# Shaping a nanobody against a MutS-like N-terminal domain

The target is a DNA mismatch repair protein MutS-like N-terminal domain-containing protein from Bacteroidota.

Target sequence: MKKNPINKEHYKSFRTIRNKYPGAVVLLKLAGDYTAFGDHAAIIHRLTGHCLSTLPGIGTICSFSFAETDSILHKLVKAGHKVALCEPLEKL

Starting nanobody, numbered sequentially: EVQLQASGGGLVQAGGSLRLSCAASGRTISSYNMAWFRQAPGKEREFVTAISAIGGYTSYTDSVKGRFTISRDNAKNTVYLEMNSLKPEDTAVYYCATAQAIVVDGGIDRSDVDYWGQGTQVTVSS

The two are predicted to dock like this:
């Protein structure tokens, strides 16, 4: 299994979900990872030390494996964040 | 496409227990956030509980916390709702559902439901 590259449709999904769940950090399930975008990626970096990346046309992201999810969720919830666990919006 | 078949409803006395099952076919449920909603007569369909695809994180509406337990068995492609200490206000048609998004401890918005199952009637007599 290969990871799909993060693309503009994934970023569109993030924006749509962010609008539905104001106040939640949005984690998008992409292959074997969760990915956060923009200011949500920065929150995860600040709280957990996970590295940020920048993608052309998309901006800042932070990706982490499913194995790391419990630790990251715990830190986010402890810091007072709600967390949305999401599929990409490719149906419709 | 996934098809969802809820079962296990029935008539039970207040204080009693029921276990609902939601068998999925067409696709495996291991990659889906799964939920139970319910609809009482004359009311809107409301969120009851959900379980995330990854990590099994659960969410419950306040009125069922401590009484209801959601679980999944990916090998059987089935989601369960264990309902204990039932009250007459739990009377409703219960629907299982798949969803694009789940807020940990916050539940699932109806607009994020992808597929609805058939409902199963739960009636709790006093």
């Amino acid at each position: 299994m290969k990871k799909n590259p993060i693309n503009k449709e994934h970023y569109k999904s993030f924006r749509t979900i962010r609008n539905k769940y104001p106040g939640a950090v949005v984690l998008l399930k992409l292959a074997g990872d969760y990915t956060a975008f923009g200011d949500h990626a920065a929150i995860i970096h600040r709280l957990t030390g996970h590295c940020l990346s920048t993608l052309p046309g998309i901006g800042t992201i932070c990706s982490f494996s499913f194995a790391e999810t419990d630790s990251i969720l715990h830190k986010l919830v402890k810091a007072g964040h709600k967390v949305a666990l999401c599929e990409p919006l490719e149906k419709l | 496409e996934v098809q969802l078949q809820a079962s296990g409803g029935g008539l039970v006395q207040a204080g009693g227990s029921l276990r609902l099952s939601c068998a999925a076919s067409g696709r495996t449920i291991s990659s889906y956030n799964m939920a139970w909603f319910r609809q009482a007569p004359g009311k809107e369909r409301e969120f009851v509980t959900a379980i995330s695809a990854i990590g099994g994180y659960t969410s419950y509406t306040d009125s069922v916390k401590g009484r209801f337990t959601i679980s999944r068995d990916n090998a059987k492609n089935t989601v369960y709702l264990e309902m204990n200490s039932l009250k007459p206000e739990d009377t409703a048609v219960y629907y299982c559902a798949t969803a694009q998004a789940i807020v940990v401890d916050g539940g699932i918005d109806r607009s994020d439901v992808d597929y609805w199952g058939q409902g199963t009637q739960v009636t709790v007599s006093s």

Nothing here is measured: every structure and outcome is a computed prediction.

## Step 1: N33S, Q100R and V103Y

Problem: The reference, meaning the best design so far, is the starting nanobody. Its N33 grazes target L85. In CDR3, Q100 bonds backbone to backbone with target E87 and contacts L89, while V103 rests on Y21 and A84. Are these mutations a predicted downgrade?

Solution: Yes, a large one. No reliable pose emerges. Tyrosine may crowd position 103, but the mutations cannot be judged separately.

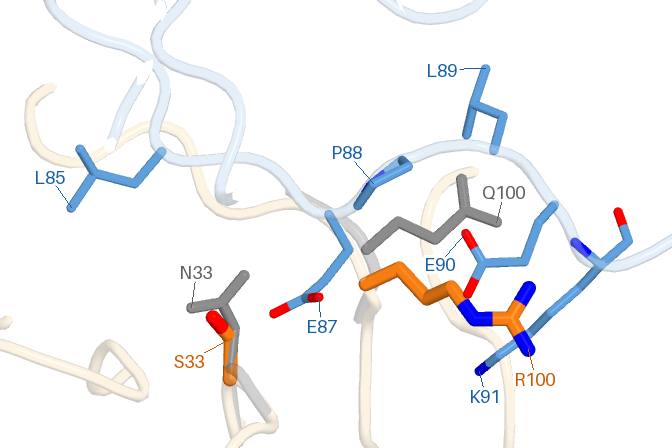
Q100R and N33S, overlaid on the reference pose near target L85, E87 and L89, with old side chains gray, new ones orange and target residues blue. Here and below, any dashes link polar atoms that lie close in one sampled model; the text counts only contacts that most of the models share.

## Step 2: V104I

Problem: Binder V104 forms a backbone hydrogen bond with target V83 and leans on L85. Is V104I a predicted upgrade?

Solution: No, a downgrade. The pose becomes uncertain, leaving no contacts to explain why so small an addition hurts here.

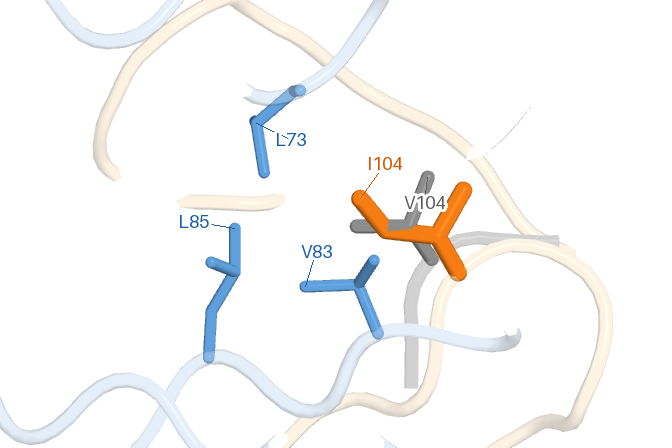
V104I beside target L73, V83 and L85.

## Step 3: S31H, S52K and D109W

Problem: Binder S31 (CDR1) and D109 (CDR3) hydrogen-bond through their backbones to target K29 and Y21, respectively. S52 (CDR2) brushes L85. Should we expect these mutations to boost binding?

Solution: No, expect a steep decline. The complex has no dependable pose. Every replacement is larger, so crowding is plausible.

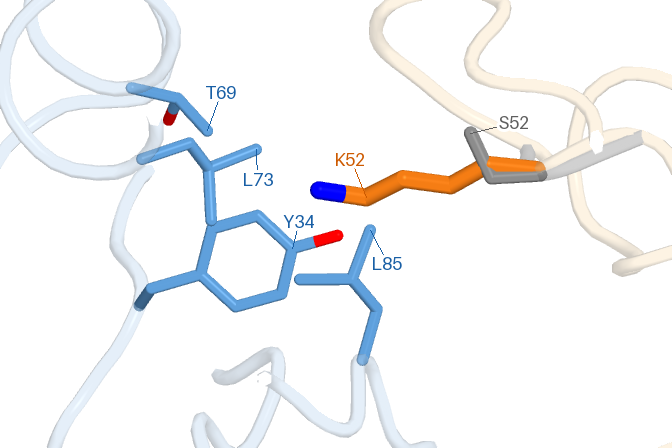
S52K, overlaid on the reference pose near target Y34, T69, L73 and L85.

## Step 4: N33Y and D112R

Problem: Binder N33 sits at the edge of target L85. D112 forms a salt bridge with target K20 and both packs against and hydrogen-bonds to Y21. Does this pair reduce predicted binding?

Solution: Yes, sharply, and the placement is uncertain. Arginine would face K20 with a like charge, although the bulk of Y33 could also matter.

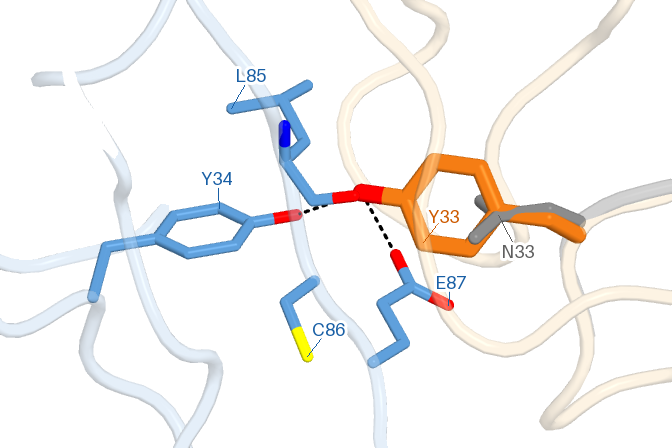
N33Y near target Y34, L85, C86 and E87.

## Step 5: I54V

Problem: I54, in CDR2, lies against target K29, Y34 and F66. What does I54V do to predicted affinity?

Solution: It leaves it about the same, so the reference stays. Valine reaches the same residues, suggesting that isoleucine's extra carbon is dispensable.

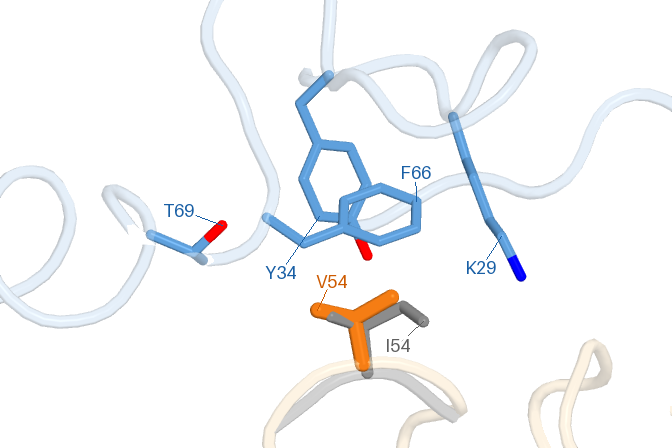
I54V among target K29, Y34 and F66.

## Step 6: V103I

Problem: Binder V103 rests on target Y21 and A84. Should V103I count as a predicted downgrade?

Solution: No, essentially a lateral move, and it is not kept. Isoleucine holds both contacts, and binder V104 now touches target V83 too. Either branched side chain seems to fit.

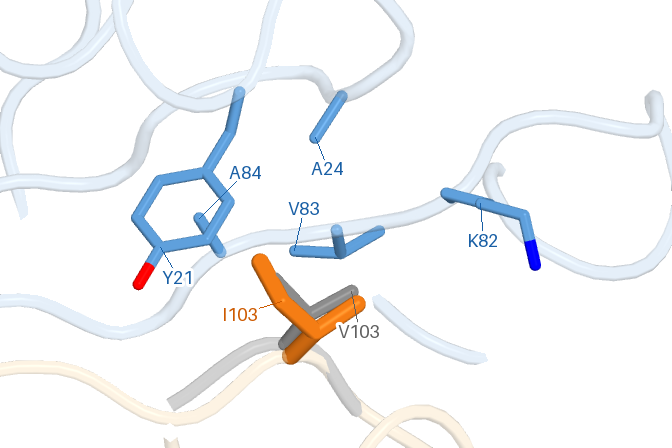
V103I beside target Y21 and A84.

## Step 7: Q100I and S111Q

Problem: Binder Q100 pairs with the backbone of target E87 and touches L89, while S111 hydrogen-bonds to K20. Is this pair a predicted upgrade?

Solution: No, a downgrade, with no trustworthy pose. Glutamine may be too long to reproduce serine's bond, but Q100I could equally be responsible.

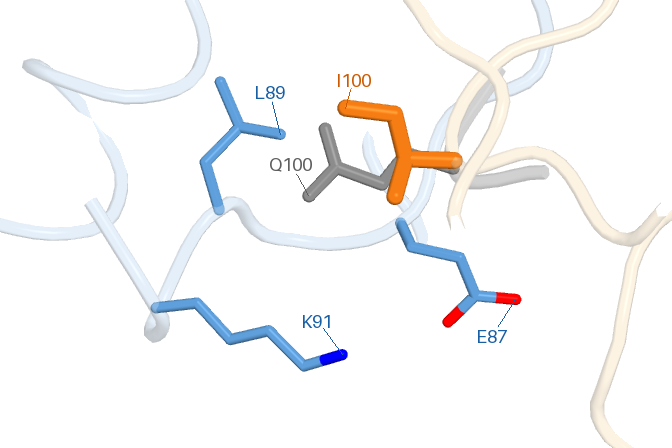
Q100I near target E87, L89 and K91.

## Step 8: I54V, I102V and V103I

Problem: Binder I54 contacts target K29, Y34 and F66, and V103 contacts Y21 and A84. I102 packs against L85 and bonds to its backbone. Should we expect this combination to boost binding?

Solution: Yes, a boost is likely, and this becomes the reference. V54 and I103 keep their partners, while V102 retains only the backbone bond. Binder V104 gains packing with target V83, and D112 with K20. The loop may settle better, but I102V is never tested alone, so the credit stays with the combination.

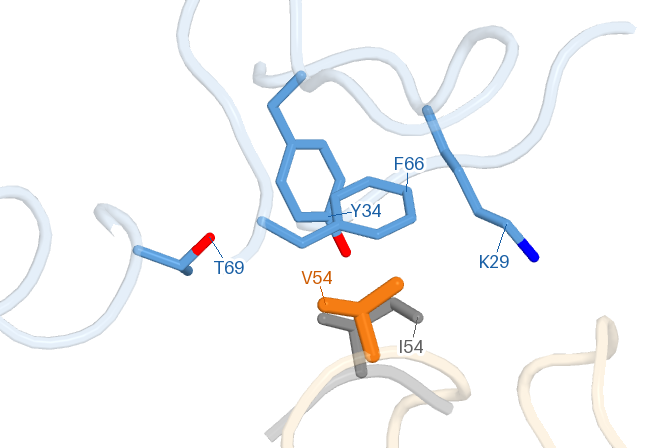
I54V against target K29, Y34 and F66.

## Step 9: A101G

Problem: Binder A101 sits against C86, on a target strand. Does A101G reduce predicted binding?

Solution: Yes, greatly, and no convincing pose remains. Glycine removes the methyl group and loosens the backbone, probably unsettling a stretch that pairs with the target.

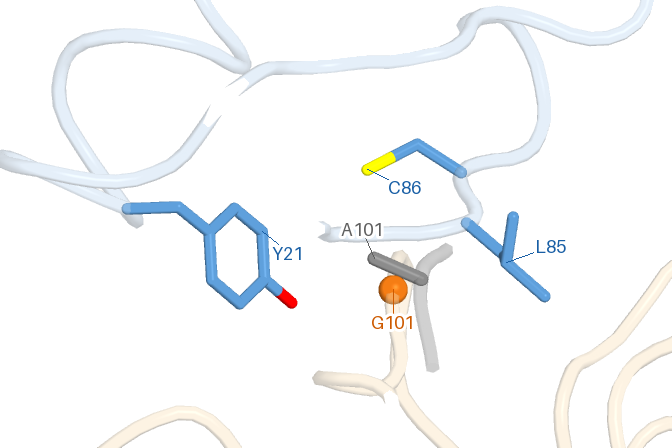
A101G near target Y21, L85 and C86.

## Step 10: D105G

Problem: D105, in CDR3, only skims target K82. What does D105G do to predicted affinity?

Solution: It raises it substantially, giving a new reference. Glycine also just skims K82, but binder V104 shifts its packing from target V83 to L73. Aspartate apparently gains little from the nearby lysine, and glycine may let the loop turn more comfortably.

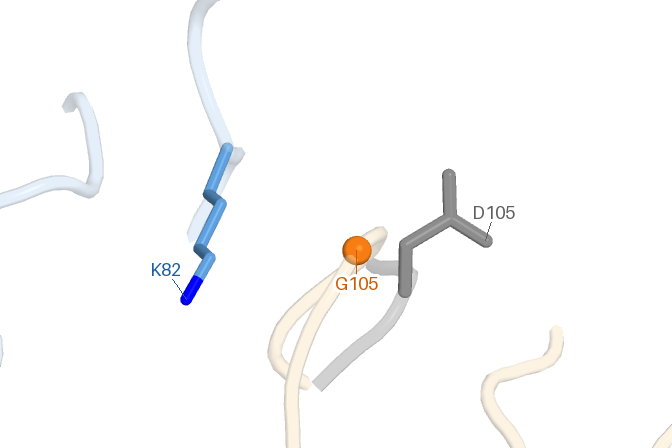
D105G beside target K82.

## Step 11: V104Y and I108T

Problem: Binder V104 now touches target L73 and keeps its backbone bond with V83, while I108 rests on Y21. Is this pair a predicted downgrade?

Solution: Yes, a downgrade. Y104 keeps the bond and spreads across L73, V77 and V83. T108 scarcely reaches Y21, which binder D109 now packs against. The ring may fit awkwardly or threonine may be too polar; broader contact does not ensure a better design.

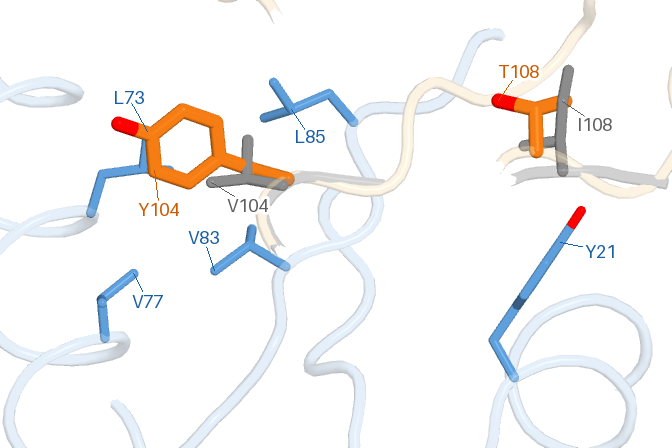
V104Y and I108T near target Y21, L73, V77, V83 and L85.

## Step 12: Q100D

Problem: Binder Q100 now holds target E87 through its backbone alone. Is Q100D a predicted upgrade?

Solution: No, more of a sidegrade, and it is not adopted. The bond survives, though binder I108 loses its packing on Y21. A main-chain bond plausibly tolerates this side-chain swap.

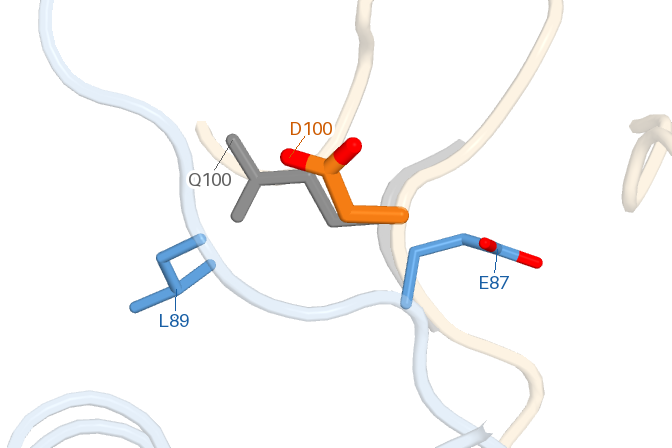
Q100D near target E87 and L89.

## Step 13: V104I and I108L

Problem: Binder V104 contacts target L73 and the backbone of V83, and I108 lies on Y21. Should we expect these mutations to boost binding?

Solution: Yes, a boost is likely, and both enter the reference. I104 keeps the bond and packs against V83 and L85, while L108 only brushes Y21. Binder D109 gains contact with target K20, and I103 loses contact with K82. Since V104I hurts in step 2, its value probably depends on the surrounding loop, or I108L supplies the gain.

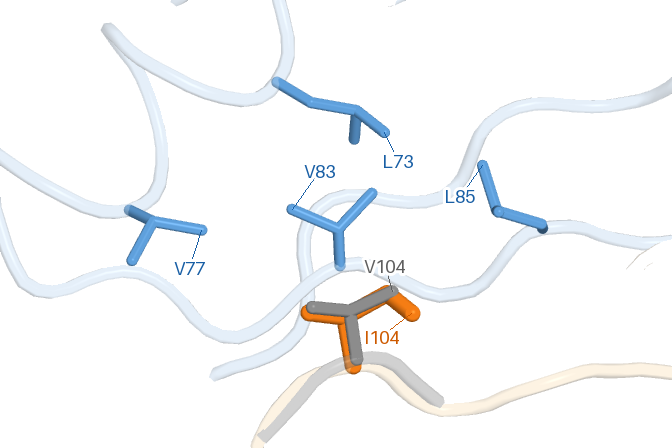
V104I among target L73, V77, V83 and L85.

## Step 14: D114S

Problem: D114, late in CDR3, has no lasting contact with the target. Does D114S reduce predicted binding?

Solution: No, predicted binding holds, and the reference is unchanged. Serine finds no steady partner either, which likely explains the indifference.

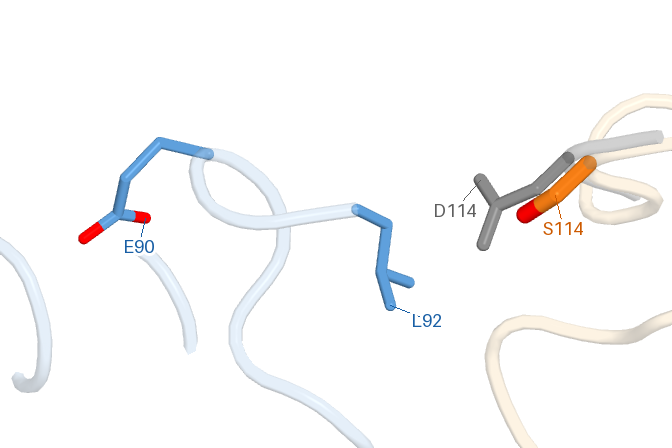
D114S near target E90 and L92.

## Step 15: V102L, I104P and S111R

Problem: Binder V102 and I104 bond to the backbones of target L85 and V83, respectively, and I104 packs against both residues. S111 hydrogen-bonds to K20. What do these mutations do to predicted affinity?

Solution: They reduce it severely. L102 keeps its bond, but P104, lacking an amide hydrogen, loses the bond to V83 and touches only L85. R111 disengages, binder D109 lets go of K20 and Y21, and D112 stops packing on K20. Disrupted strand pairing and charge repulsion probably outweigh the new contacts of binder A101 with Y21 and I103 with V83.

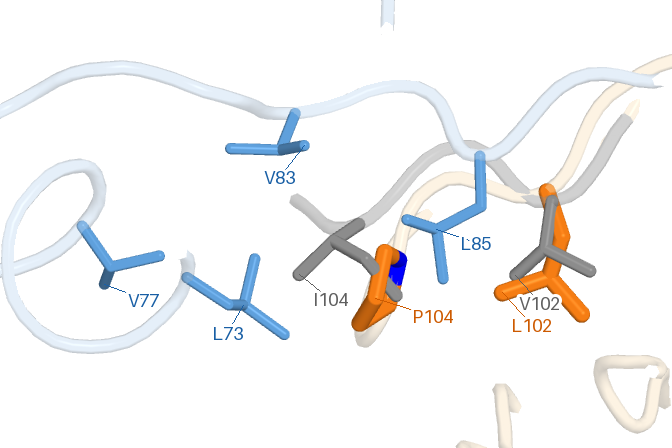
I104P and V102L near target L73, V77, V83 and L85.

## Step 16: Y57I and V102D

Problem: Y57, in CDR2, covers target T69, D70, L73 and L85, hydrogen-bonding to D70's side chain and backbone. Binder V102 pairs with L85. Is this variant a predicted downgrade?

Solution: Yes, a large one, without a credible pose. Isoleucine cannot supply tyrosine's hydrogen bonds, and aspartate puts charge near a leucine; either could be costly.

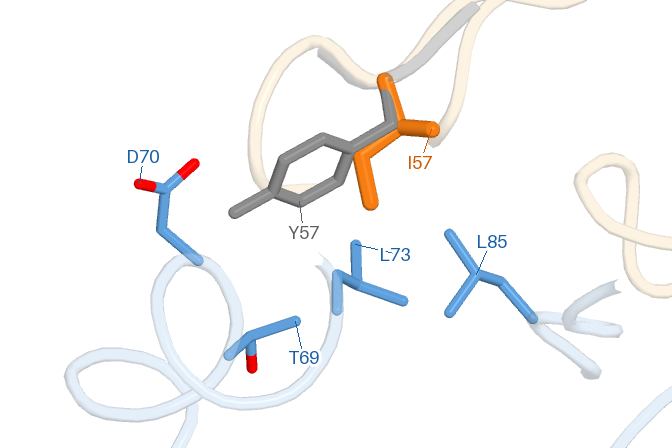
Y57I, overlaid on the reference pose near target T69, D70, L73 and L85.

## Step 17: V102Y and G106D

Problem: Binder V102 bonds to the backbone of target L85, and G106 lightly touches K82. Is this pair a predicted upgrade?

Solution: No, a major downgrade. Y102 keeps the bond, D106 packs against K82 with a salt bridge, and binder I104 reaches L73. However, binder Y57 loses T69 and its hydrogen bonds to D70. The local gains seem to come at the expense of CDR2's hold.

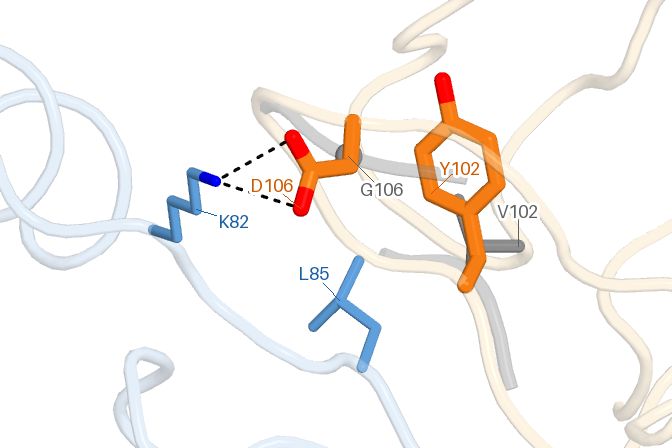
V102Y and G106D near target K82 and L85.

## Step 18: Y57L

Problem: Binder Y57 spans target T69, D70, L73 and L85, with hydrogen bonds to D70. Should we expect Y57L to boost binding?

Solution: No, expect a steep decline. Leucine retains only L73 and L85. Binder I104 stops packing on V83, and Y115 picks up target L92. Hydrophobicity alone appears insufficient without tyrosine's reach and hydroxyl.

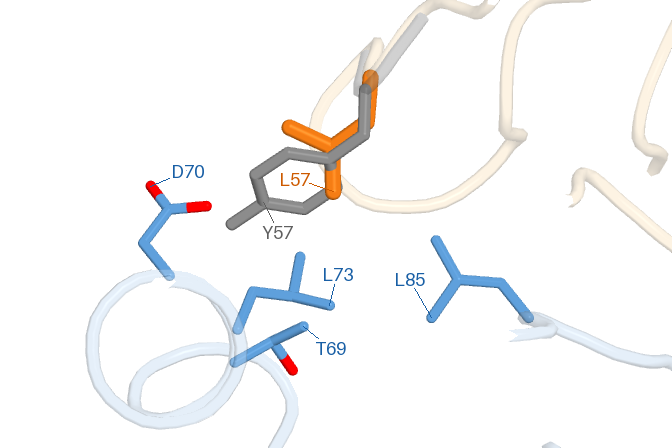
Y57L near target T69, D70, L73 and L85.

## What this target wants

The best design comes from step 13 and carries I54V, I102V, V103I, V104I, D105G and I108L. It is predicted to be far better than the start, with a confidently modelled interface.

Final sequence: EVQLQASGGGLVQAGGSLRLSCAASGRTISSYNMAWFRQAPGKEREFVTAISAVGGYTSYTDSVKGRFTISRDNAKNTVYLEMNSLKPEDTAVYYCATAQAVIIGGGLDRSDVDYWGQGTQVTVSS

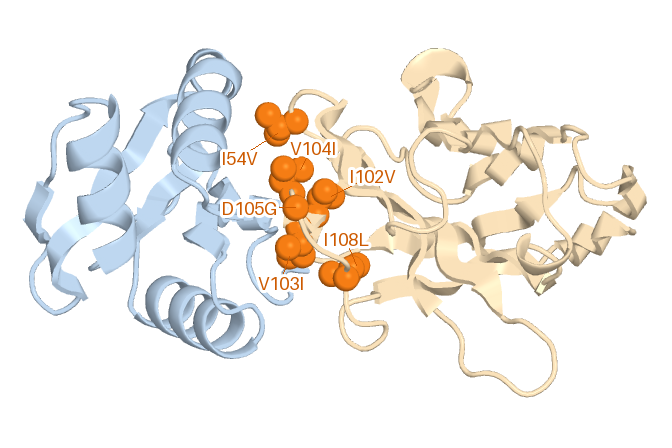
The final complex, with the target pale blue, the binder pale orange and the mutated side chains as orange spheres.

The predictions favor a CDR3 that runs along the target's strand, with binder positions 100, 102 and 104 bonding to the backbones of E87, L85 and V83. They favor alanine at 101, compact branched hydrophobic residues at 102 to 104, and glycine at 105.

On one flank, binder Y57 anchors the helix bearing target D70 and L73, valine or isoleucine at 54 meets K29, Y34 and F66, and S31 bonds to K29. On the other, binder D109, S111 and D112 engage target K20 and Y21 with small polar or acidic side chains.

The predictions discourage glycine at 101 and replacing Y57 with an aliphatic residue. On the weaker evidence of combined mutations, they also discourage proline at 104, aromatic rings at 102 to 104, and positive charge facing target K20.